Designing a nanobody against a PadR domain

An aspartate in a loop of the target, a PadR N-terminal domain-containing transcription regulator from Actinomycetes, meets arginine and tryptophan side chains on the starting nanobody. All structures and outcomes here are computed predictions, untested by experiment.

Target sequence: MRLTIPIAKVLAVFLSDVDAARYGVDLMEQSGLGSGTIYPILQRLQTAGWVSSQWEEGDPVSLGRPVRRYYLLTPDGAEQARQRLAELHQSTATSPSIAKVVRPA

Starting nanobody: QLQLVESGGGLVQAGGSLRLSCTASGSVNFDGWFRQGPGKEREFVASILLDSGATYYVDSVKGRFTISRDNAKNTLYLQMNSLKSEDTAVYYCAAVGRYPEDQRRHWGKGTRVTVSS

A model of the two together, with the target as the first chain:
């Protein structure tokens, strides 16, 4: 699966706590992406086996809200996301402006 | 508190087989196995998607290991065939709670697998 900037943003949110479940609205807030971008990304990540989801169990009366669908990285997805984001970071970390800082004279 | 207990590890000769089991104390969806070899970081072995049940494996175990689950027994399995010395590790299962107060991946204590040459 090829990483785009929007996909990288979504993966970064998941990697901030790999074991935490995430609601779609939280992913939108934390990534800065809208629903028209988030849900297609989640579907692509699910097809790649990097993300899975399920409906929470519970009674809406006891919850004080409707039941929600939540998402998390699969074990494979967490490993893949770390590798791909590390590759992306290394690519940007070798920019000429960084080299200029290392050699000030 | 949700608890996961692995079993089925042991000493086995290279080329042999083991079946690992993981049982949960409460309502979960199992989602994978990891392992940690001596002096190494924990690494992914196998996963099973919560929604579709599709399975994924690290390349080094493809064709040799099979993940499965039995919801009636609340148990996750890892069938390990054609074992190699590089498979020596502590194996951990993972599962996700199904209720809002427990929406987090949990890890078992691990079961040790030692593969001798």
């Amino acid at each position: 699966m090829r990483l785009t900037i929007p996909i990288a943003k979504v993966l970064a949110v998941f990697l901030s706590d790999v074991d935490a479940a995430r609601y779609g609205v939280d992913l939108m807030e934390q990534s800065g992406l809208g629903s028209g971008t988030i849900y297609p990304i989640l579907q692509r990540l699910q097809t790649a086996g990097w993300v899975s989801s399920q409906w929470e169990e519970g009674d809406p009366v006891s919850l004080g809200r409707p039941v929600r669908r939540y998402y998390l990285l699969t074990p494979d997805g967490a490993e893949q996301a770390r590798q791909r984001l590390a590759e992306l970071h290394q690519s940007t970390a070798t920019s000429p402006s960084i080299a200029k800082v290392v050699r000030p004279a | 508190q949700l608890q996961l207990v692995e079993s089925g590890g042991g000493l086995v000769q290279a080329g042999g087989s083991l079946r690992l089991s993981c049982t949960a104390s409460g309502s979960v969806n199992f989602d994978g196995w990891f392992r940690q070899g001596p002096g190494k970081e924990r690494e992914f072995v196998a996963s099973i998607l919560l929604d579709s049940g599709a399975t994924y494996y690290v390349d080094s175990v493809k064709g040799r290991f099979t993940i499965s689950r039995d919801n009636a027994k609340n148990t996750l399995y890892l069938q390990m065939n054609s074992l190699k010395s590089e498979d020596t590790a502590v194996y951990y299962c993972a599962a996700v709670g199904r209720y809002p107060e427990d929406q987090r991946r949990h890890w078992g204590k691990g079961t040790r697998v030692t593969v001798s040459s």

Numbering runs sequentially along each chain, without an antibody scheme, and residues are the binder's unless marked as the target's. That aspartate, target D19, faces the binder's third binding loop (CDR3), while CDR2 lies against the target strand S52–Q54. Each candidate is made from the best design so far, the incumbent, and compared with it.

1. In the model, do Q103→M and R105→N tighten or loosen the complex? They loosen it greatly. In CDR3, Q103 hydrogen-bonds to target Y23 and E56, while R105 forms a salt bridge with target D19 and hydrogen-bonds to the backbone of target V18 and L73. The edits remove a polar tip and a positive charge. Either loss could matter, and the candidate cannot be placed reliably.

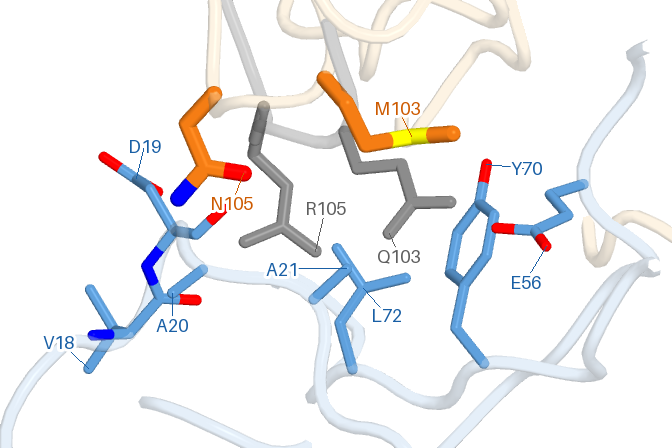
Q103→M and R105→N are laid onto the incumbent's pose near target D19, E56 and Y70, with old side chains gray, new ones orange and target residues blue. Throughout, dashed lines are the polar contacts of just the one model drawn; the discussion ignores those that don't recur across predictions.

2. Do L50→H and R105→H weaken the predicted interaction? Yes, severely. L50 normally rests on target S52, S53 and Q54. Histidine is more polar than leucine and, being short and mostly neutral, probably a poor substitute for arginine at target D19. No dependable structure emerges to separate these effects.

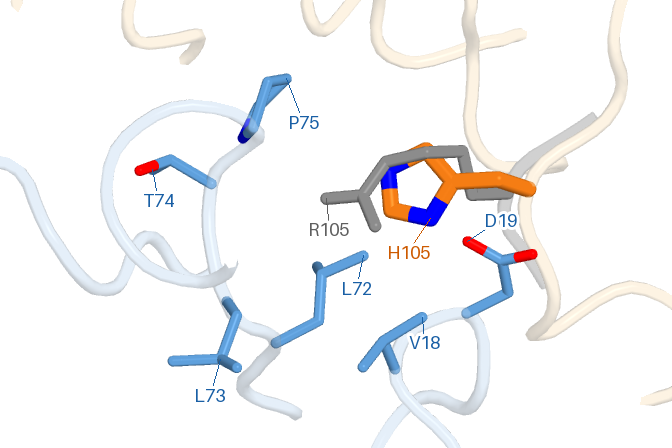
R105→H is overlaid on the incumbent's pose beside target V18, D19 and L72.

3. Do L50→H and R105→F raise predicted binding? They don't; they lower it sharply. Phenylalanine might cover target L72, as R105 does, but cannot form the salt bridge to target D19. The pose is again uncertain, and the repeated L50→H could contribute to both losses.

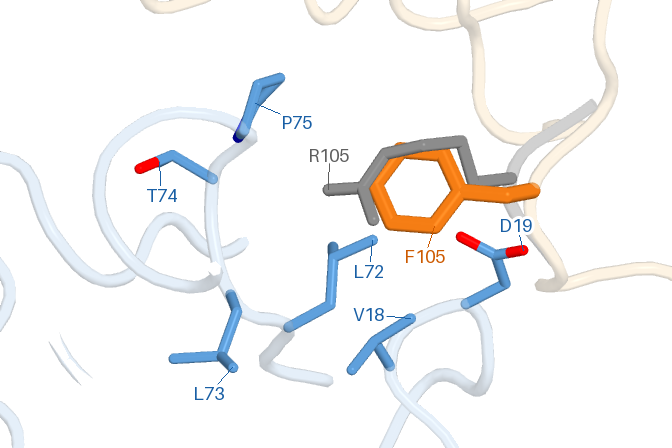
R105→F is superimposed on the incumbent's pose near target D19, L72 and L73.

4. What is the expected outcome of D51→L relative to the incumbent? Binding is likely impaired. D51, in CDR2, hydrogen-bonds to Q46 on a target helix. Leucine's side chain cannot, which plausibly explains the decline, although the new arrangement is unresolved.

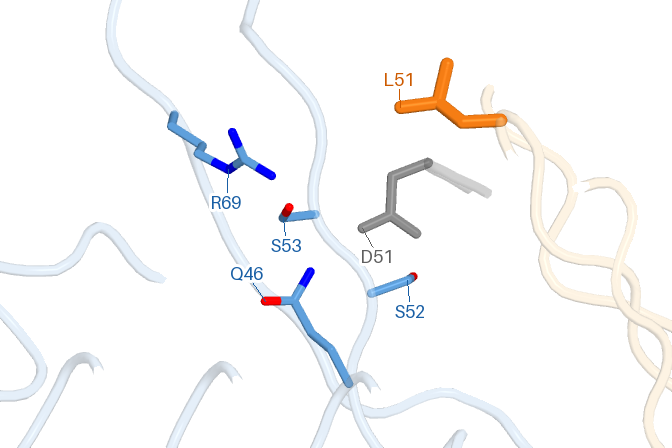
D51→L is laid onto the incumbent's pose beside target Q46, S52 and S53.

5. Does Q103→A sacrifice predicted binding strength? No, strength improves greatly, and this candidate becomes the incumbent. Alanine gives up the hydrogen bonds to target Y23 and E56 but still touches target Y70, and S27 gains a hydrogen bond to target E57. Perhaps glutamine's bonds do not repay the cost of fitting a long polar side chain here.

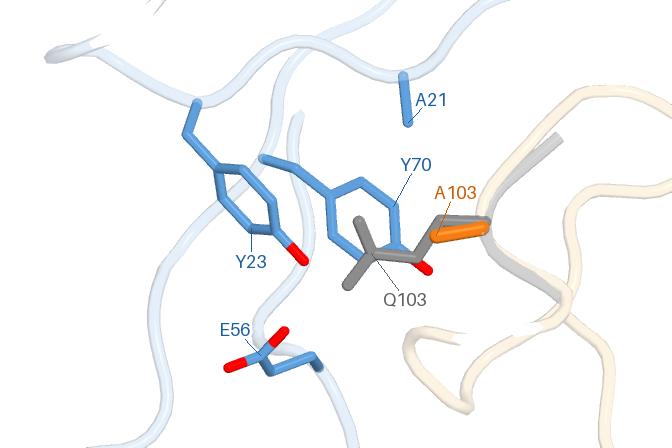
Q103→A is shown with target A21, Y23, E56 and Y70.

6. Up, down, or flat: computed binding after L50→F and R98→N? Down. F50 keeps leucine's contact with target S52 and reaches target L72. N98 retains the backbone pairing with target E57 and adds a hydrogen bond to target Y70, but loses the salt bridge to target E57. The lost charge or the bulkier ring may outweigh the added contacts.

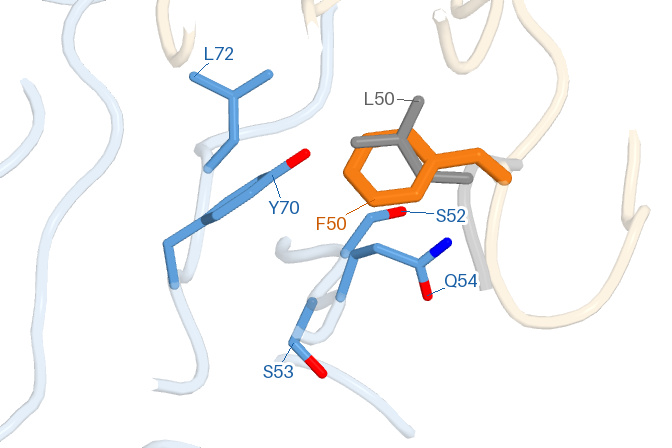
L50→F is shown near target S52, Q54 and L72.

7. Do V28→I and D102→E tighten or loosen the modelled complex? They tighten it, and both are carried forward. These conservative edits, in CDR1 and CDR3, make no lasting target contact before or after. Elsewhere, F44 meets target D76 and L49 meets target S52, while R98 loses its salt bridge. The contacts do not clearly explain the gain.

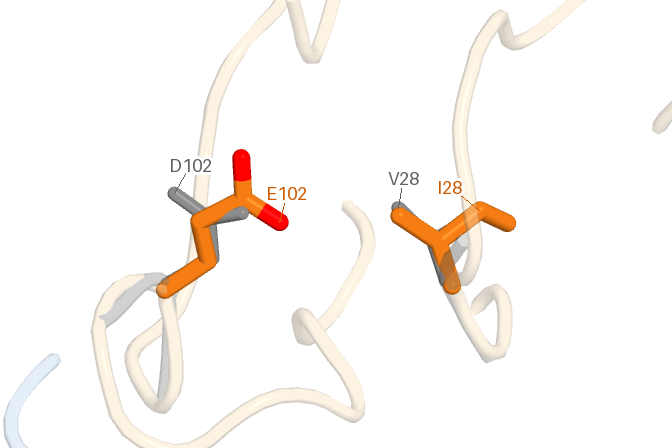
V28→I and D102→E are shown, with no target residue near enough to draw.

8. Do Y99→H and R104→Y weaken the predicted interaction? Yes, by a wide margin. In the incumbent's CDR3, Y99 lies against target E57 and G58, while R104 forms a salt bridge with target D17 and touches target D19. Removing a positive charge beside this acidic loop is a plausible cause, but the paired edits yield no trustworthy pose.

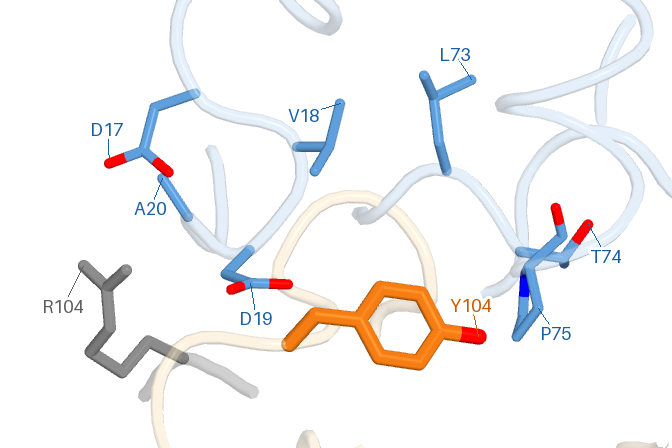
R104→Y is overlaid on the incumbent's pose near target D17, V18 and D19.

9. Do L49→F and A103→I raise modelled binding? They don't; it falls steeply. F49 keeps leucine's contacts with target G49 and T74 but loses target S52. I103 touches target A21 as well as target Y70, and N29 loses its hydrogen bond to target Q54. Added bulk at either position may nudge the binder out of place.

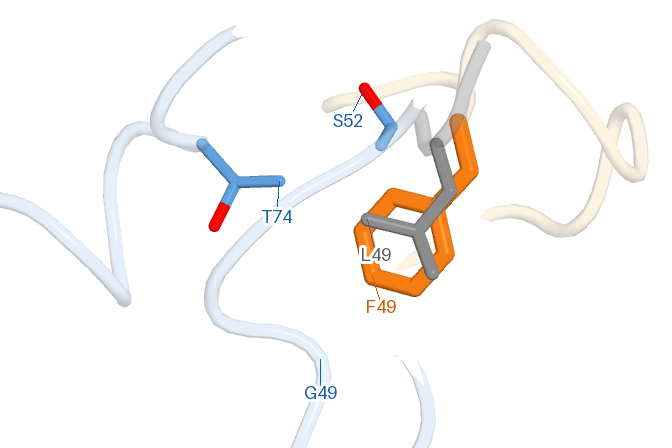
L49→F is shown with target G49, S52 and T74.

10. How is G97→E expected to compare with the incumbent? Binding is likely much impaired. The backbone of G97, in CDR3, hydrogen-bonds to target Q54 and Y70. Glycine may permit a loop shape or close approach that glutamate cannot, though the model finds no convincing placement to check this against.

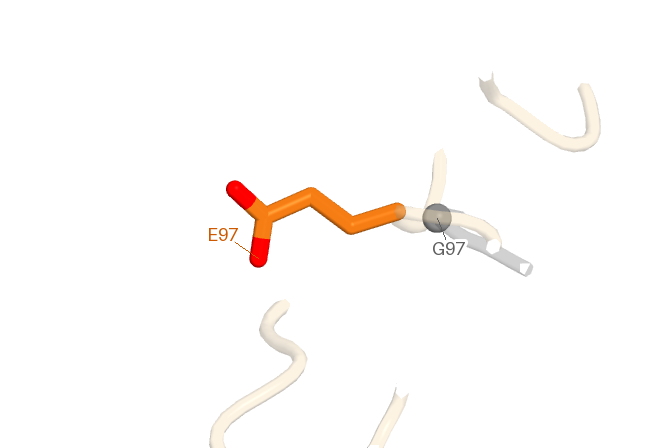
G97→E is shown, with no target residue close enough to include.

11. Do V96→A and Y99→R sacrifice computed binding strength? No, strength is roughly preserved, and the incumbent stays. Position 96 trades side-chain contact with target Y70 and L72 for a backbone hydrogen bond to target Q54. R99 only grazes target E57, where tyrosine covers target E57 and G58. The effects may be small or may cancel.

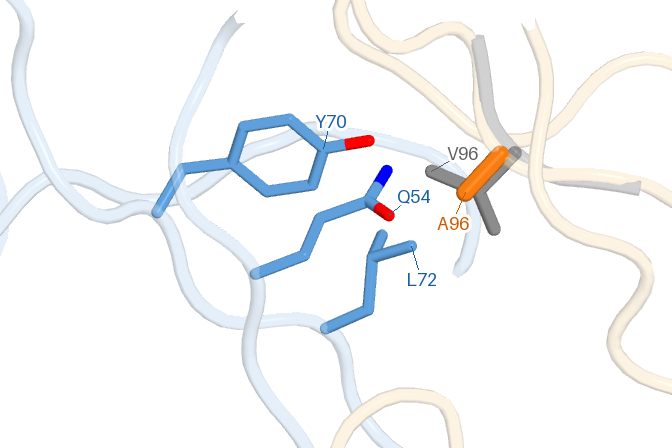
V96→A is shown with target Q54, Y70 and L72.

12. Up, down, or flat: predicted binding after L50→G and Y56→H? Down. Glycine gives up leucine's contacts along target S52–Q54, while H56 settles against target D76, which tyrosine only brushes. Uncovering the strand seems the likelier cost, though neither edit is tested alone.

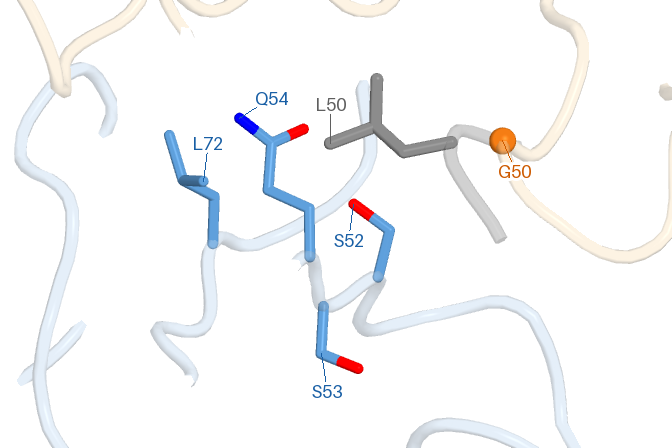
L50→G is shown beside target S52, S53 and Q54.

13. In the model, does R104→I tighten or loosen the complex? It loosens it greatly. Isoleucine still touches target D19, but the salt bridge to target D17 disappears, as does the bond from S27 to target E57. This single edit suggests that nonpolar contact cannot replace positive charge beside the acidic loop.

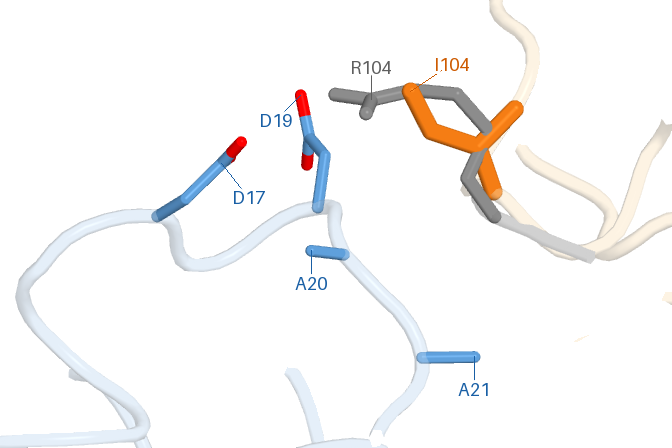
R104→I is shown with target D17, D19 and A20.

14. Do T55→I and V96→A weaken the predicted interaction? No, it tightens, and both edits join the incumbent. Position 55 has no stable target contact in either form. A96 again exchanges contact with target Y70 and L72 for a backbone bond to target Q54. D51 now pairs backbones with target S53, and R98 regains its salt bridge. Better seating along the strand may explain the gain, but neither edit earns sole credit.

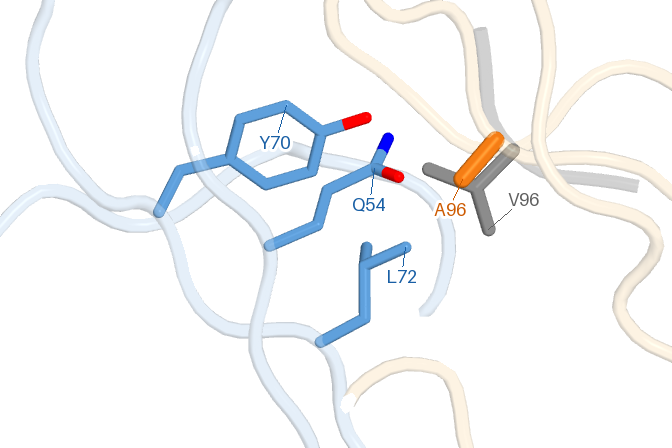
V96→A is shown beside target Q54, Y70 and L72.

15. Do S47→T and L49→F raise computed binding? They don't; binding is about flat, and neither is kept. Threonine rests on target P75 as serine does, and F49 adds target G49 to leucine's contacts with target S52 and T74. The ring seems tolerable here, hinting that A103→I is the costlier edit in candidate 9, although the backgrounds differ.

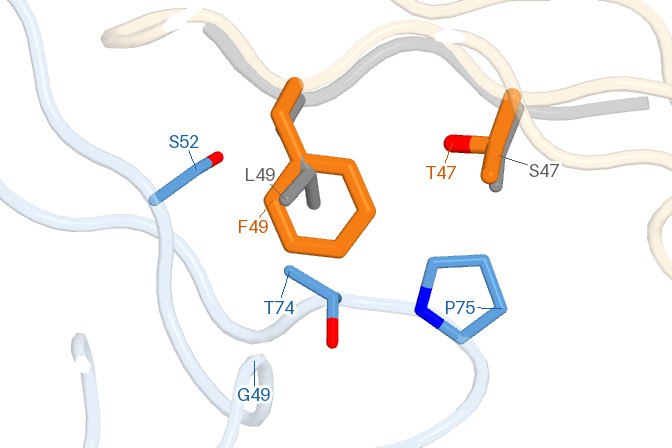
S47→T and L49→F are shown with target G49, S52, T74 and P75.

16. What is the expected outcome of L50→V and D51→E? Binding is likely far weaker. V50 only skims the strand that leucine covers. E51 loses aspartate's hydrogen bond to target Q46 and backbone pairing with target S53, while A96 and G97 lose their bonds to target Q54. Both edits preserve chemical character, so side-chain length and shape probably matter here.

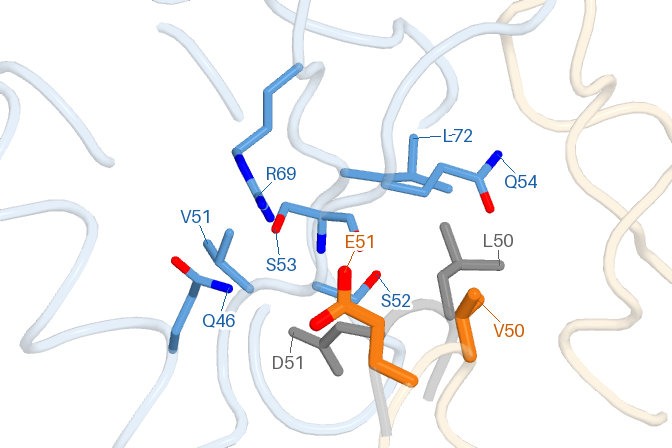
L50→V and D51→E are shown near target Q46, S52, S53 and Q54.

17. Do S27→R and R104→N sacrifice predicted binding strength? Yes, a great deal. In the incumbent, S27 in CDR1 hydrogen-bonds to target E57, and R104 pairs with target D17. The loss fits the other uncharged replacements at 104, but the binding geometry is uncertain and S27→R may contribute.

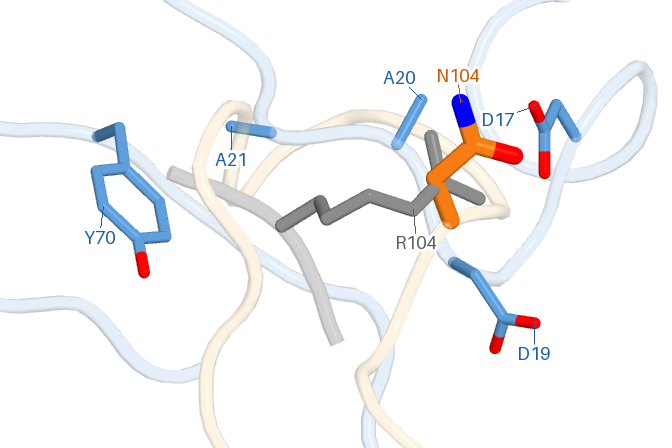
R104→N is laid onto the incumbent's pose near target D17, D19 and A20.

The best design is candidate 14, carrying V28→I, T55→I, V96→A, D102→E and Q103→A. It is predicted to bind far better than the starting nanobody, with a confidently modelled interface.

Final sequence: QLQLVESGGGLVQAGGSLRLSCTASGSINFDGWFRQGPGKEREFVASILLDSGAIYYVDSVKGRFTISRDNAKNTLYLQMNSLKSEDTAVYYCAAAGRYPEEARRHWGKGTRVTVSS

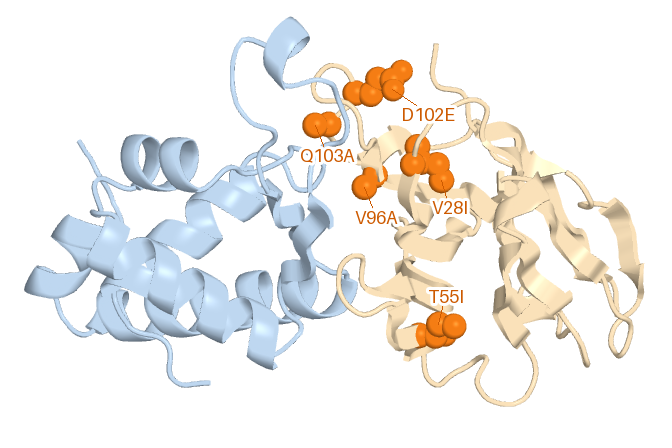
The final complex shows the target in pale blue and the binder in pale orange, with edited side chains as orange spheres.

Against this target, the predictions favor arginines at 104 and 105, facing the acidic loop around target D17 and D19. Every candidate replacing either fares far worse, though only 104 is tested alone. Next to them, position 103 does best with a small alanine against target Y70.

Along target S52–Q54, the predictions favor leucine at 50, a short aspartate at 51 that also reaches target Q46, and backbone bonds from A96 and G97. S27, R98 and Y99 engage target E57, while F34, F44 and S47 surround target P75, though their individual contributions are not isolated. The models argue against removing the positive charges, enlarging 97 or 103, and changing size or polarity at 50 and 51.